# Mutating a minibinder against MLP-like protein 43

The target is MLP-like protein 43 from Vitis, possibly a single domain of it: MALTGKLETETEIKAPADKFFKIFRSQAHHLPNICSDKIHKIEVHEGDWETQGSVKHWSLTVGENSESIKETVDQIDEENRSITFKVLDGEVLKDYKSYKFTTQAIPKGRAAW

The starting minibinder: MRRPRLPFIFTLVLDPSGERRPLAETGGAGSAFGFVVDVVANLESREQRRAFEREFGVPVAALRAVARAQRRLDRRADRLYDRARRQ

Modelled complex:
Amino acid sequence: MALTGKLETETEIKAPADKFFKIFRSQAHHLPNICSDKIHKIEVHEGDWETQGSVKHWSLTVGENSESIKETVDQIDEENRSITFKVLDGEVLKDYKSYKFTTQAIPKGRAAW
Amino acid sequence: MRRPRLPFIFTLVLDPSGERRPLAETGGAGSAFGFVVDVVANLESREQRRAFEREFGVPVAALRAVARAQRRLDRRADRLYDRARRQ
């Protein structure tokens, strides 16, 4: 029996929406410099750090195990600060035939200046 | 100063056909995004937390809030899987 569906949640975050979005939109290559014990490297296999359809290979430590994840940037919506990643290879695919993940950063109002 | 909300819209396609089972942490945690959120939420080193905040301009506390939302979503996914298996 197949499970298919879309699970959604939202939560209030005290952070600039644009800056949160940019972490995953184009700035993930800075993460190994900060969290090198868990995020060892991220290699560009296709495209670059800003291209929809780009492919990245992540080398990680999960618990005590070395693991890797290969993902593509499936969709970018700059106007709505939304980005979708699709797992191409990784442990999650042992349990699911497909796995996509979307995040959207929605500002609640204009920042005061 | 008002701070933006960051709603998450997860698209999670669960296909347990065959012999596969969902993992308890399968919502966002099975992706690079979810792993990053978990790592940052659990940074124990003050210097790593400060480095993250300097680099991205986003407080670590924001990623802790995201991690909590991910855990809620993971529990919902597990419940849906368990329900579907019984039918």
């Amino acid at each position: 029996m197949a499970l298919t569906g879309k699970l959604e949640t939202e939560t209030e975050i005290k952070a600039p929406a644009d800056k949160f979005f940019k972490i995953f939109r184009s700035q993930a290559h800075h993460l190994p410099n900060i969290c090198s014990d868990k995020i060892h490297k991220i290699e560009v296999h296709e495209g670059d750090w800003e291209t929809q359809g780009s492919v990245k290979h992540w080398s990680l430590t999960v618990g005590e195990n070395s693991e890797s994840i290969k993902e593509t940037v499936d969709q970018i919506d700059e106007e709505n600060r939304s980005i979708t990643f699709k797992v191409l290879d990784g442990e999650v695919l042992k349990d699911y035939k497909s796995y996509k993940f979307t995040t959207q950063a929605i500002p609640k109002g204009r920042a005061a200046w | 100063m008002r701070r933006p909300r960051l709603p998450f819209i997860f698209t999670l396609v669960l296909d347990p056909s065959g012999e596969r089972r969902p993992l308890a942490e399968t919502g966002g945690a099975g992706s690079a995004f979810g792993f990053v959120v978990d790592v940052v939420a659990n940074l124990e080193s003050r210097e790593q937390r400060r480095a993250f905040e300097r680099e991205f301009g986003v407080p670590v506390a924001a990623l802790r809030a995201v991690a909590r939302a991910q855990r809620r979503l993971d529990r919902r996914a597990d419940r849906l899987y368990d329900r579907a298996r019984r039918q």

The structures and binding effects described here all come from prediction, not from measurement.

## The third helix and the strand

The first mutant, L63T/R72F, changes the binder's third helix and is computed to be strongly unfavorable. In the starting design, L63 rests against target F20, while R72 only grazes target T9, E10 and T11. The mutant cannot be placed reliably on the target, so there are no new contacts to read. A small polar threonine may be a poor partner for F20, or phenylalanine may be unsuited to the polar patch beside position 72. The starting design remains the running best.

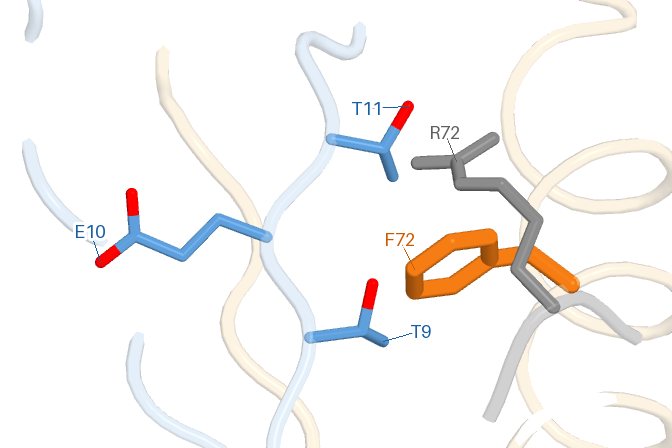
R72F beside target T9, E10 and T11, with the old side chain in gray, the new one in orange and target residues in blue. In every panel, a dashed line is a polar contact in that particular model; only those that persist from model to model count as bonds in the text.

F8M/F35V alters the binder's strand and first helix, and its predicted effect is neutral. Binder F8 leans on target F20, whereas methionine only brushes target E10 and T103. Binder F35 spreads across target K38, I39, L60, T61 and V62, of which the smaller valine keeps L60 and V62. Binder V39 picks up target I39, which may partly compensate. Neither mutation is kept.

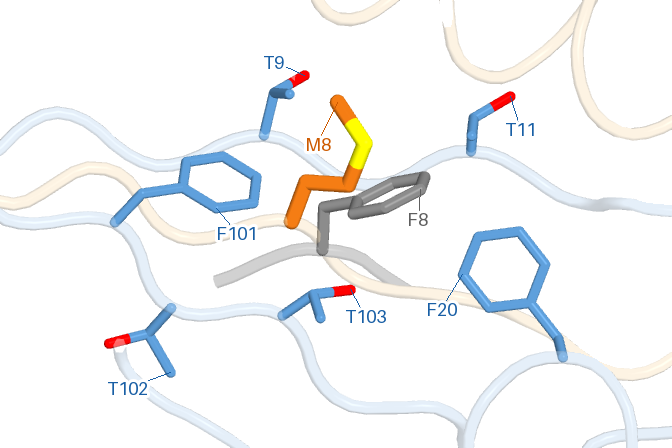
F8M among target residues including F20, F101 and T103.

P22A/L80M, in a loop and the third helix, is also computed to be neutral. Proline and alanine both have little contact with target D95. The flexible methionine retains leucine's contact with target L7 and extends to target L3, but the running best is unchanged.

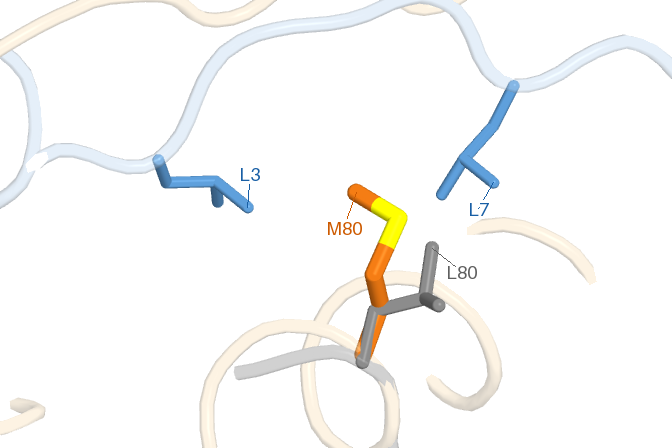
L80M next to target L3 and L7.

## The strand and its flanking loops

With I9Y/R20W, the predicted effect is again neutral. On the strand, I9 only skims target Q104, while tyrosine lies against target K6, E8 and T102 and forms a backbone hydrogen bond with T102. In the following loop, tryptophan gives up most of arginine's contact with target D95 and Y96, although binder R21 gains a salt bridge to D95. Gains and losses may cancel, and the pair is dropped.

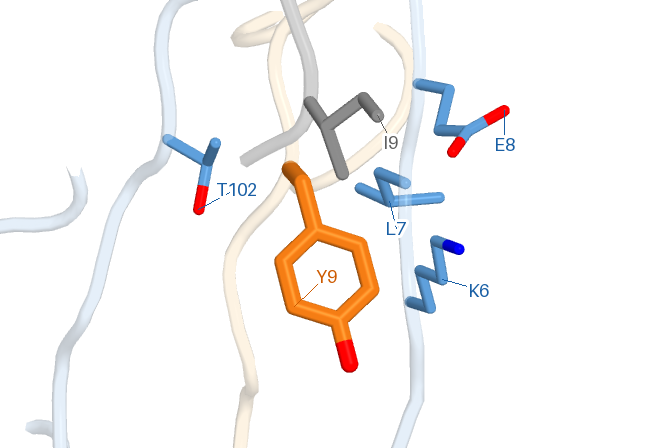
I9Y with target K6, L7, E8 and T102, the old binder laid onto the new pose.

R3A/L6M, near the binder's N-terminus, is computed to make little difference. Position 3 has no firm contact as either residue. Where L6 grazes target I13, methionine settles against target I13 and F20 and pairs its backbone with target T11. The pose shifts, letting binder P4 hydrogen-bond to I13, but binder F8 loses F20 and binder V66 loses I13. This looks like a trade of contacts, and it is not carried forward.

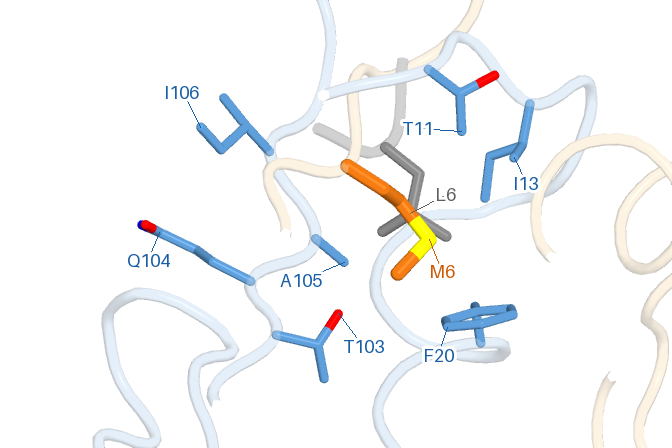
L6M among target residues including T11, I13 and F20.

## The helices and a connecting loop

The predicted effect of G57E/A84S is negative. Binder G57, in the loop after the second helix, sits loosely by target P16 and K19, and glutamate forms a salt bridge with K19. In the third helix, serine loses alanine's faint contact with target M1 and L3. With contacts also gained elsewhere, the interface does not explain the result. One possibility is that the loop needs glycine's backbone freedom.

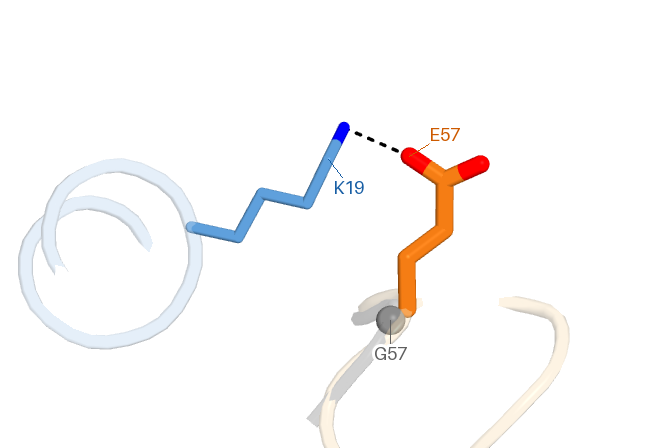
G57E beside target K19.

A32R/F35V, both in the first helix, is computed to be unfavorable. Binder A32 nestles against target W58, its backbone hydrogen-bonded to target E71. Arginine keeps W58, reaches target I69 and replaces that bond with a salt bridge to E71. Valine retains only target V62 from phenylalanine's broad footprint. Since F35V was tolerated alongside F8M, the bulky arginine or the combination may be the problem, though neither mutation is tested alone. The starting design is still the running best.

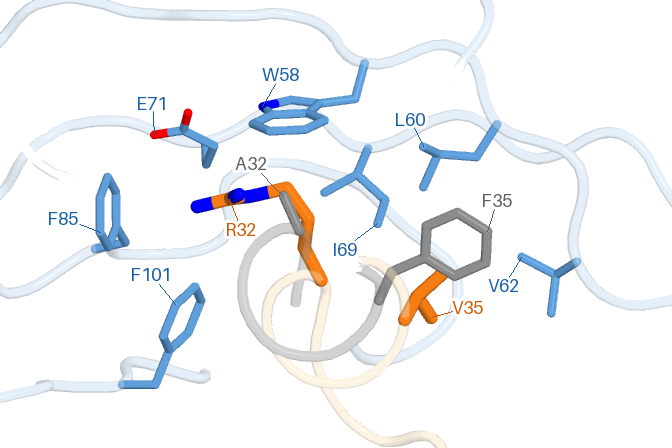
A32R and F35V with target residues including W58, V62, I69 and E71.

## Along the strand and its surroundings

For L6F/L80I, the computed effect is neutral. On the strand, phenylalanine reaches target A15 and P16 in place of leucine's slight contact with target I13. In the third helix, the branched isoleucine largely withdraws from target L7. One change may offset the other, and neither is retained.

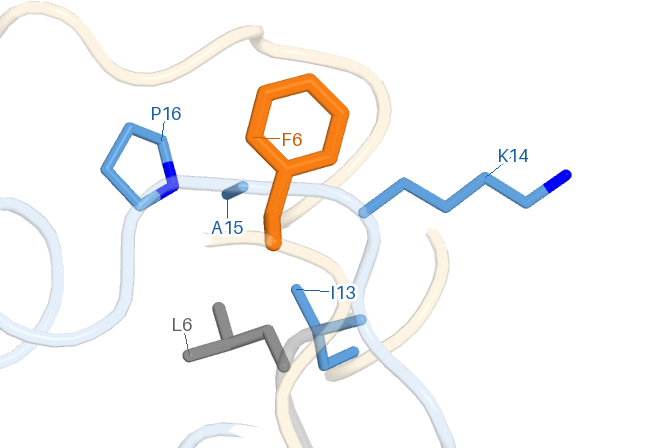
L6F near target I13, K14, A15 and P16, the old binder laid onto the new pose.

R20L/R72K is predicted to be neutral as well. In the loop, leucine keeps arginine's contact with target Y96 and swaps target D95 for target L3, while binder R21 forms a salt bridge to D95. Lysine loses the weak contacts of R72 with target T9 to T11, suggesting that these contribute little. The running best stands.

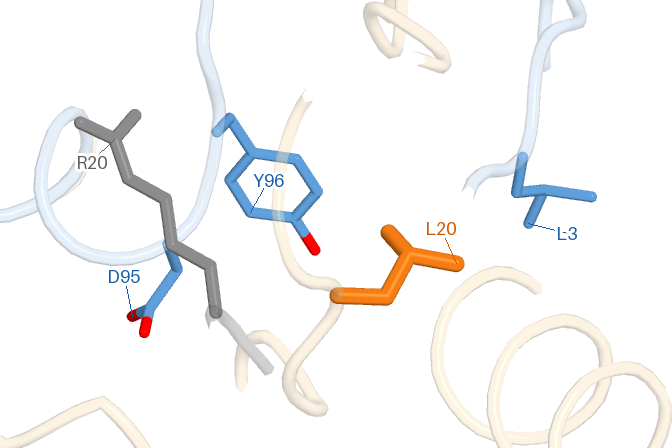
R20L with target L3, D95 and Y96, the old binder laid onto the new pose.

R2A/T11E, in the N-terminal loop and the strand, is computed to be favorable. Binder R2 has no stable partner, but alanine forms a backbone hydrogen bond with target A15. Binder T11 only brushes target T102, whereas glutamate lies against target K100. Their opposite charges suit each other, although no salt bridge is modelled.

The pose also shifts: binder M1, P4 and R5 meet target K14, I13 and I106, respectively, while binder F8 and V58 leave target F20. Closer engagement of the N-terminal segment plausibly explains the gain, but the credit cannot be divided between the mutations. This mutant becomes the running best.

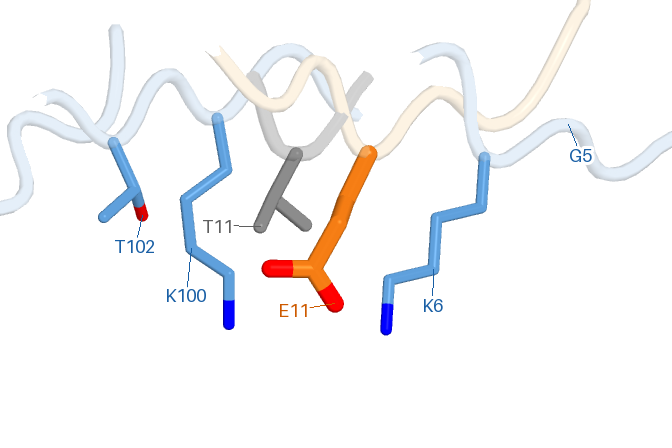
T11E with target G5, K6, K100 and T102.

Adding P7T/F8I in the strand has a positive predicted effect. Binder P7 simply rests on target Q104, while threonine pairs its backbone with Q104 and touches target E8. Binder F8, which lies against target F101 in the running best, gives way to an isoleucine that contacts target T9 and T103 and bonds to the backbone of T9.

Proline lacks the amide hydrogen used in strand pairing, and beta-branched threonine and isoleucine both favor extended backbones. Together they probably make a better sheet partner, even though binder A2 loses its bond to target A15. Both mutations join R2A/T11E in the running best.

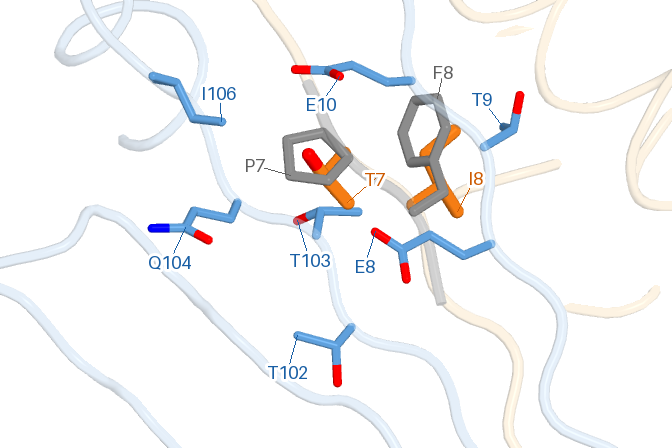
P7T and F8I with target residues including E8, T9, T103 and Q104.

L12K/R20K, in the strand and the loop after it, is computed to be strongly unfavorable. Binder L12 sits against target Y96 and Y99 and pairs its backbone with target G5. Lysine keeps only Y99. At position 20, a backbone hydrogen bond to target D95 becomes a simple contact, and elsewhere binder P4 loses target K108. Weaker anchoring at this end of the strand may explain the drop, with either mutation potentially responsible. Both are discarded.

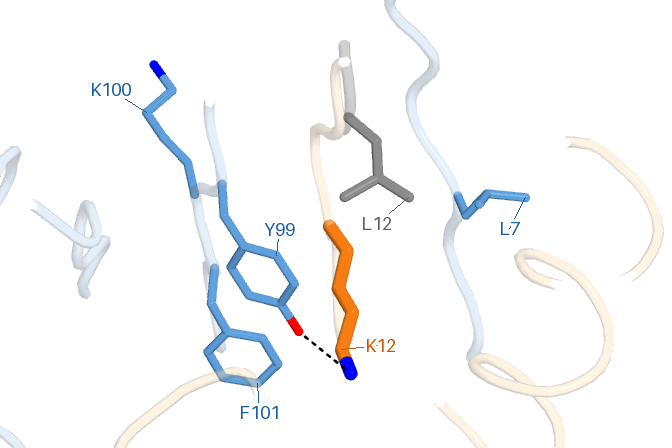
L12K with target L7, Y99, K100 and F101, the old binder laid onto the new pose.

The predicted effect of T7S/L80W is neutral. Serine loses threonine's contact with target E8 but preserves the backbone bond to target Q104, consistent with the backbone mattering most here. In the third helix, L80 only grazes target G5, while tryptophan covers target L3, T4 and G5 and hydrogen-bonds to the backbone of target A2. That larger footprint brings the pair no net gain, and the running best stays.

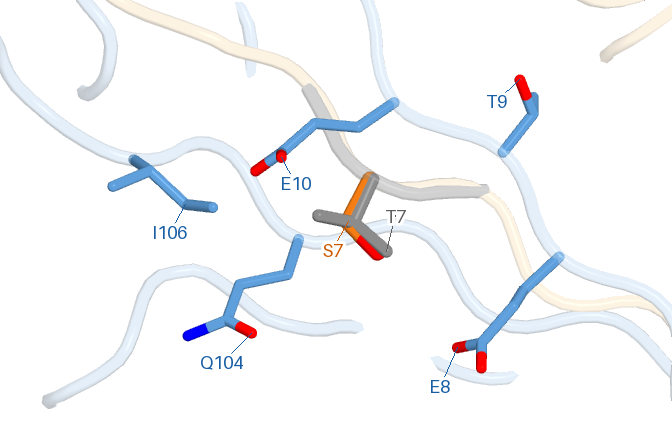
T7S near target E8, T9, E10, Q104 and I106.

## Around the first helix and the strand

L43F/D74N is computed to be neutral. In the loop after the first helix, phenylalanine lies against target I34 and C35, where leucine scarcely reaches C35. In the third helix, asparagine loses aspartate's marginal contact with target Y99. The contacts do not show why the added packing fails to help, and neither mutation is kept.

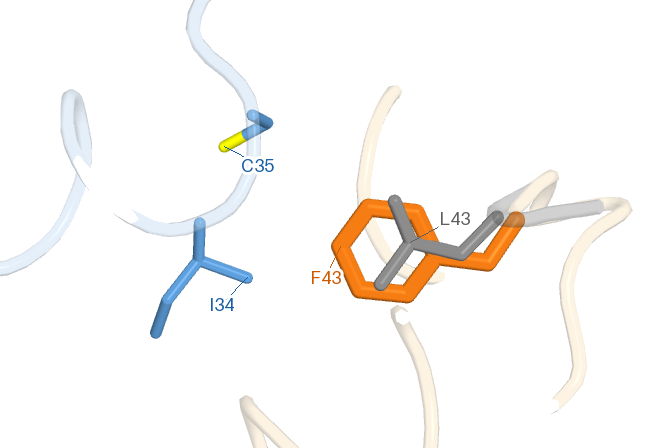
L43F beside target I34 and C35.

For L12R/A32S, the predicted effect is also neutral. Arginine preserves leucine's backbone bond to target G5 and its contacts with target Y96 and Y99, adding another hydrogen bond to G5 and contact with target L7. Positive charge at position 12 is therefore unlikely by itself to explain the L12K/R20K result. In the first helix, the small serine keeps alanine's contacts with target W58 and E71 and adds a hydrogen bond to E71. The pair is tolerated but not adopted.

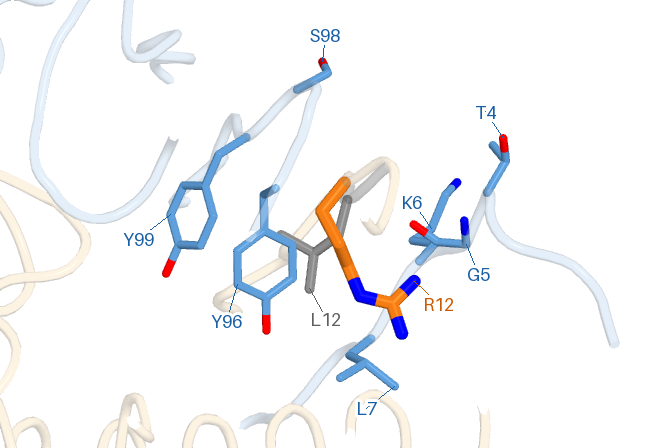
L12R among target residues including G5, L7, Y96 and Y99.

E11D/F33L is computed to be neither favorable nor unfavorable. The shorter aspartate keeps the backbone bond to target K100 but loses glutamate's packing against it. In the first helix, leucine holds on to target F24 and F101, gives up target F20 and T103, and finds target F85. This aromatic patch seems to accept either hydrophobic side chain, and the running best is unchanged.

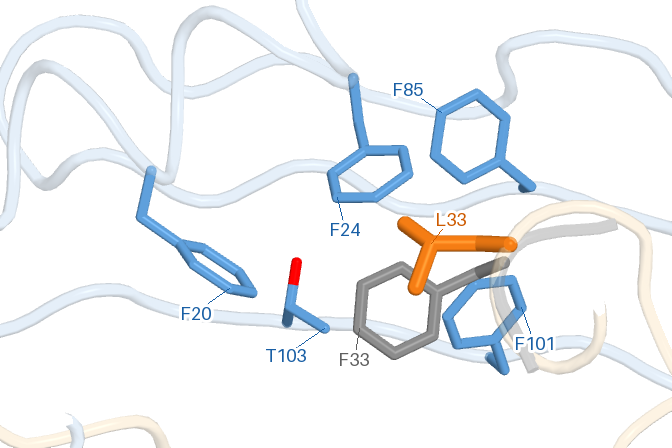
F33L with target F20, F24, F85, F101 and T103.

## The whole interface

The best design overall carries R2A/P7T/F8I/T11E. Its predicted effect relative to the start is strongly positive, and its interface is modelled with confidence.

Its sequence: MARPRLTIIFELVLDPSGERRPLAETGGAGSAFGFVVDVVANLESREQRRAFEREFGVPVAALRAVARAQRRLDRRADRLYDRARRQ

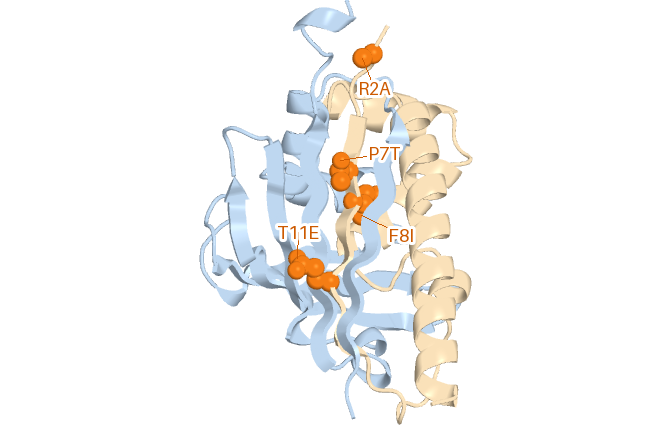
The final complex, with the target in pale blue, the binder in pale orange and side chains that differ from the start as orange spheres.

The predictions favor a binder strand that pairs along both edges. Binder residues 4 to 15 form backbone hydrogen bonds with the target's L3 to I13 stretch on one side and its D95 to I106 stretch on the other. The favored residues are threonine or serine at 7, beta-branched isoleucine at 8, and an acidic residue at 11 together with alanine at 2, although all were tested in pairs. Position 12 appears to need a side chain that stays against target Y96 and Y99 while preserving the bond to target G5, as leucine and arginine do.

The helices and their loops supply hydrophobic cover. Binder F33 and V36 meet target F24, binder F56 meets target L31 and I34, and binder V58, L63 and V66 surround target F20. The predictions favor keeping these positions nonpolar, and position 32 small beside target W58.

The combinations they disfavor are L63T/R72F and L12K/R20K most strongly, followed by G57E/A84S and A32R/F35V. A new salt bridge or a larger side chain does not reliably improve predicted binding here, whereas the favorable mutants both extend backbone pairing with the target.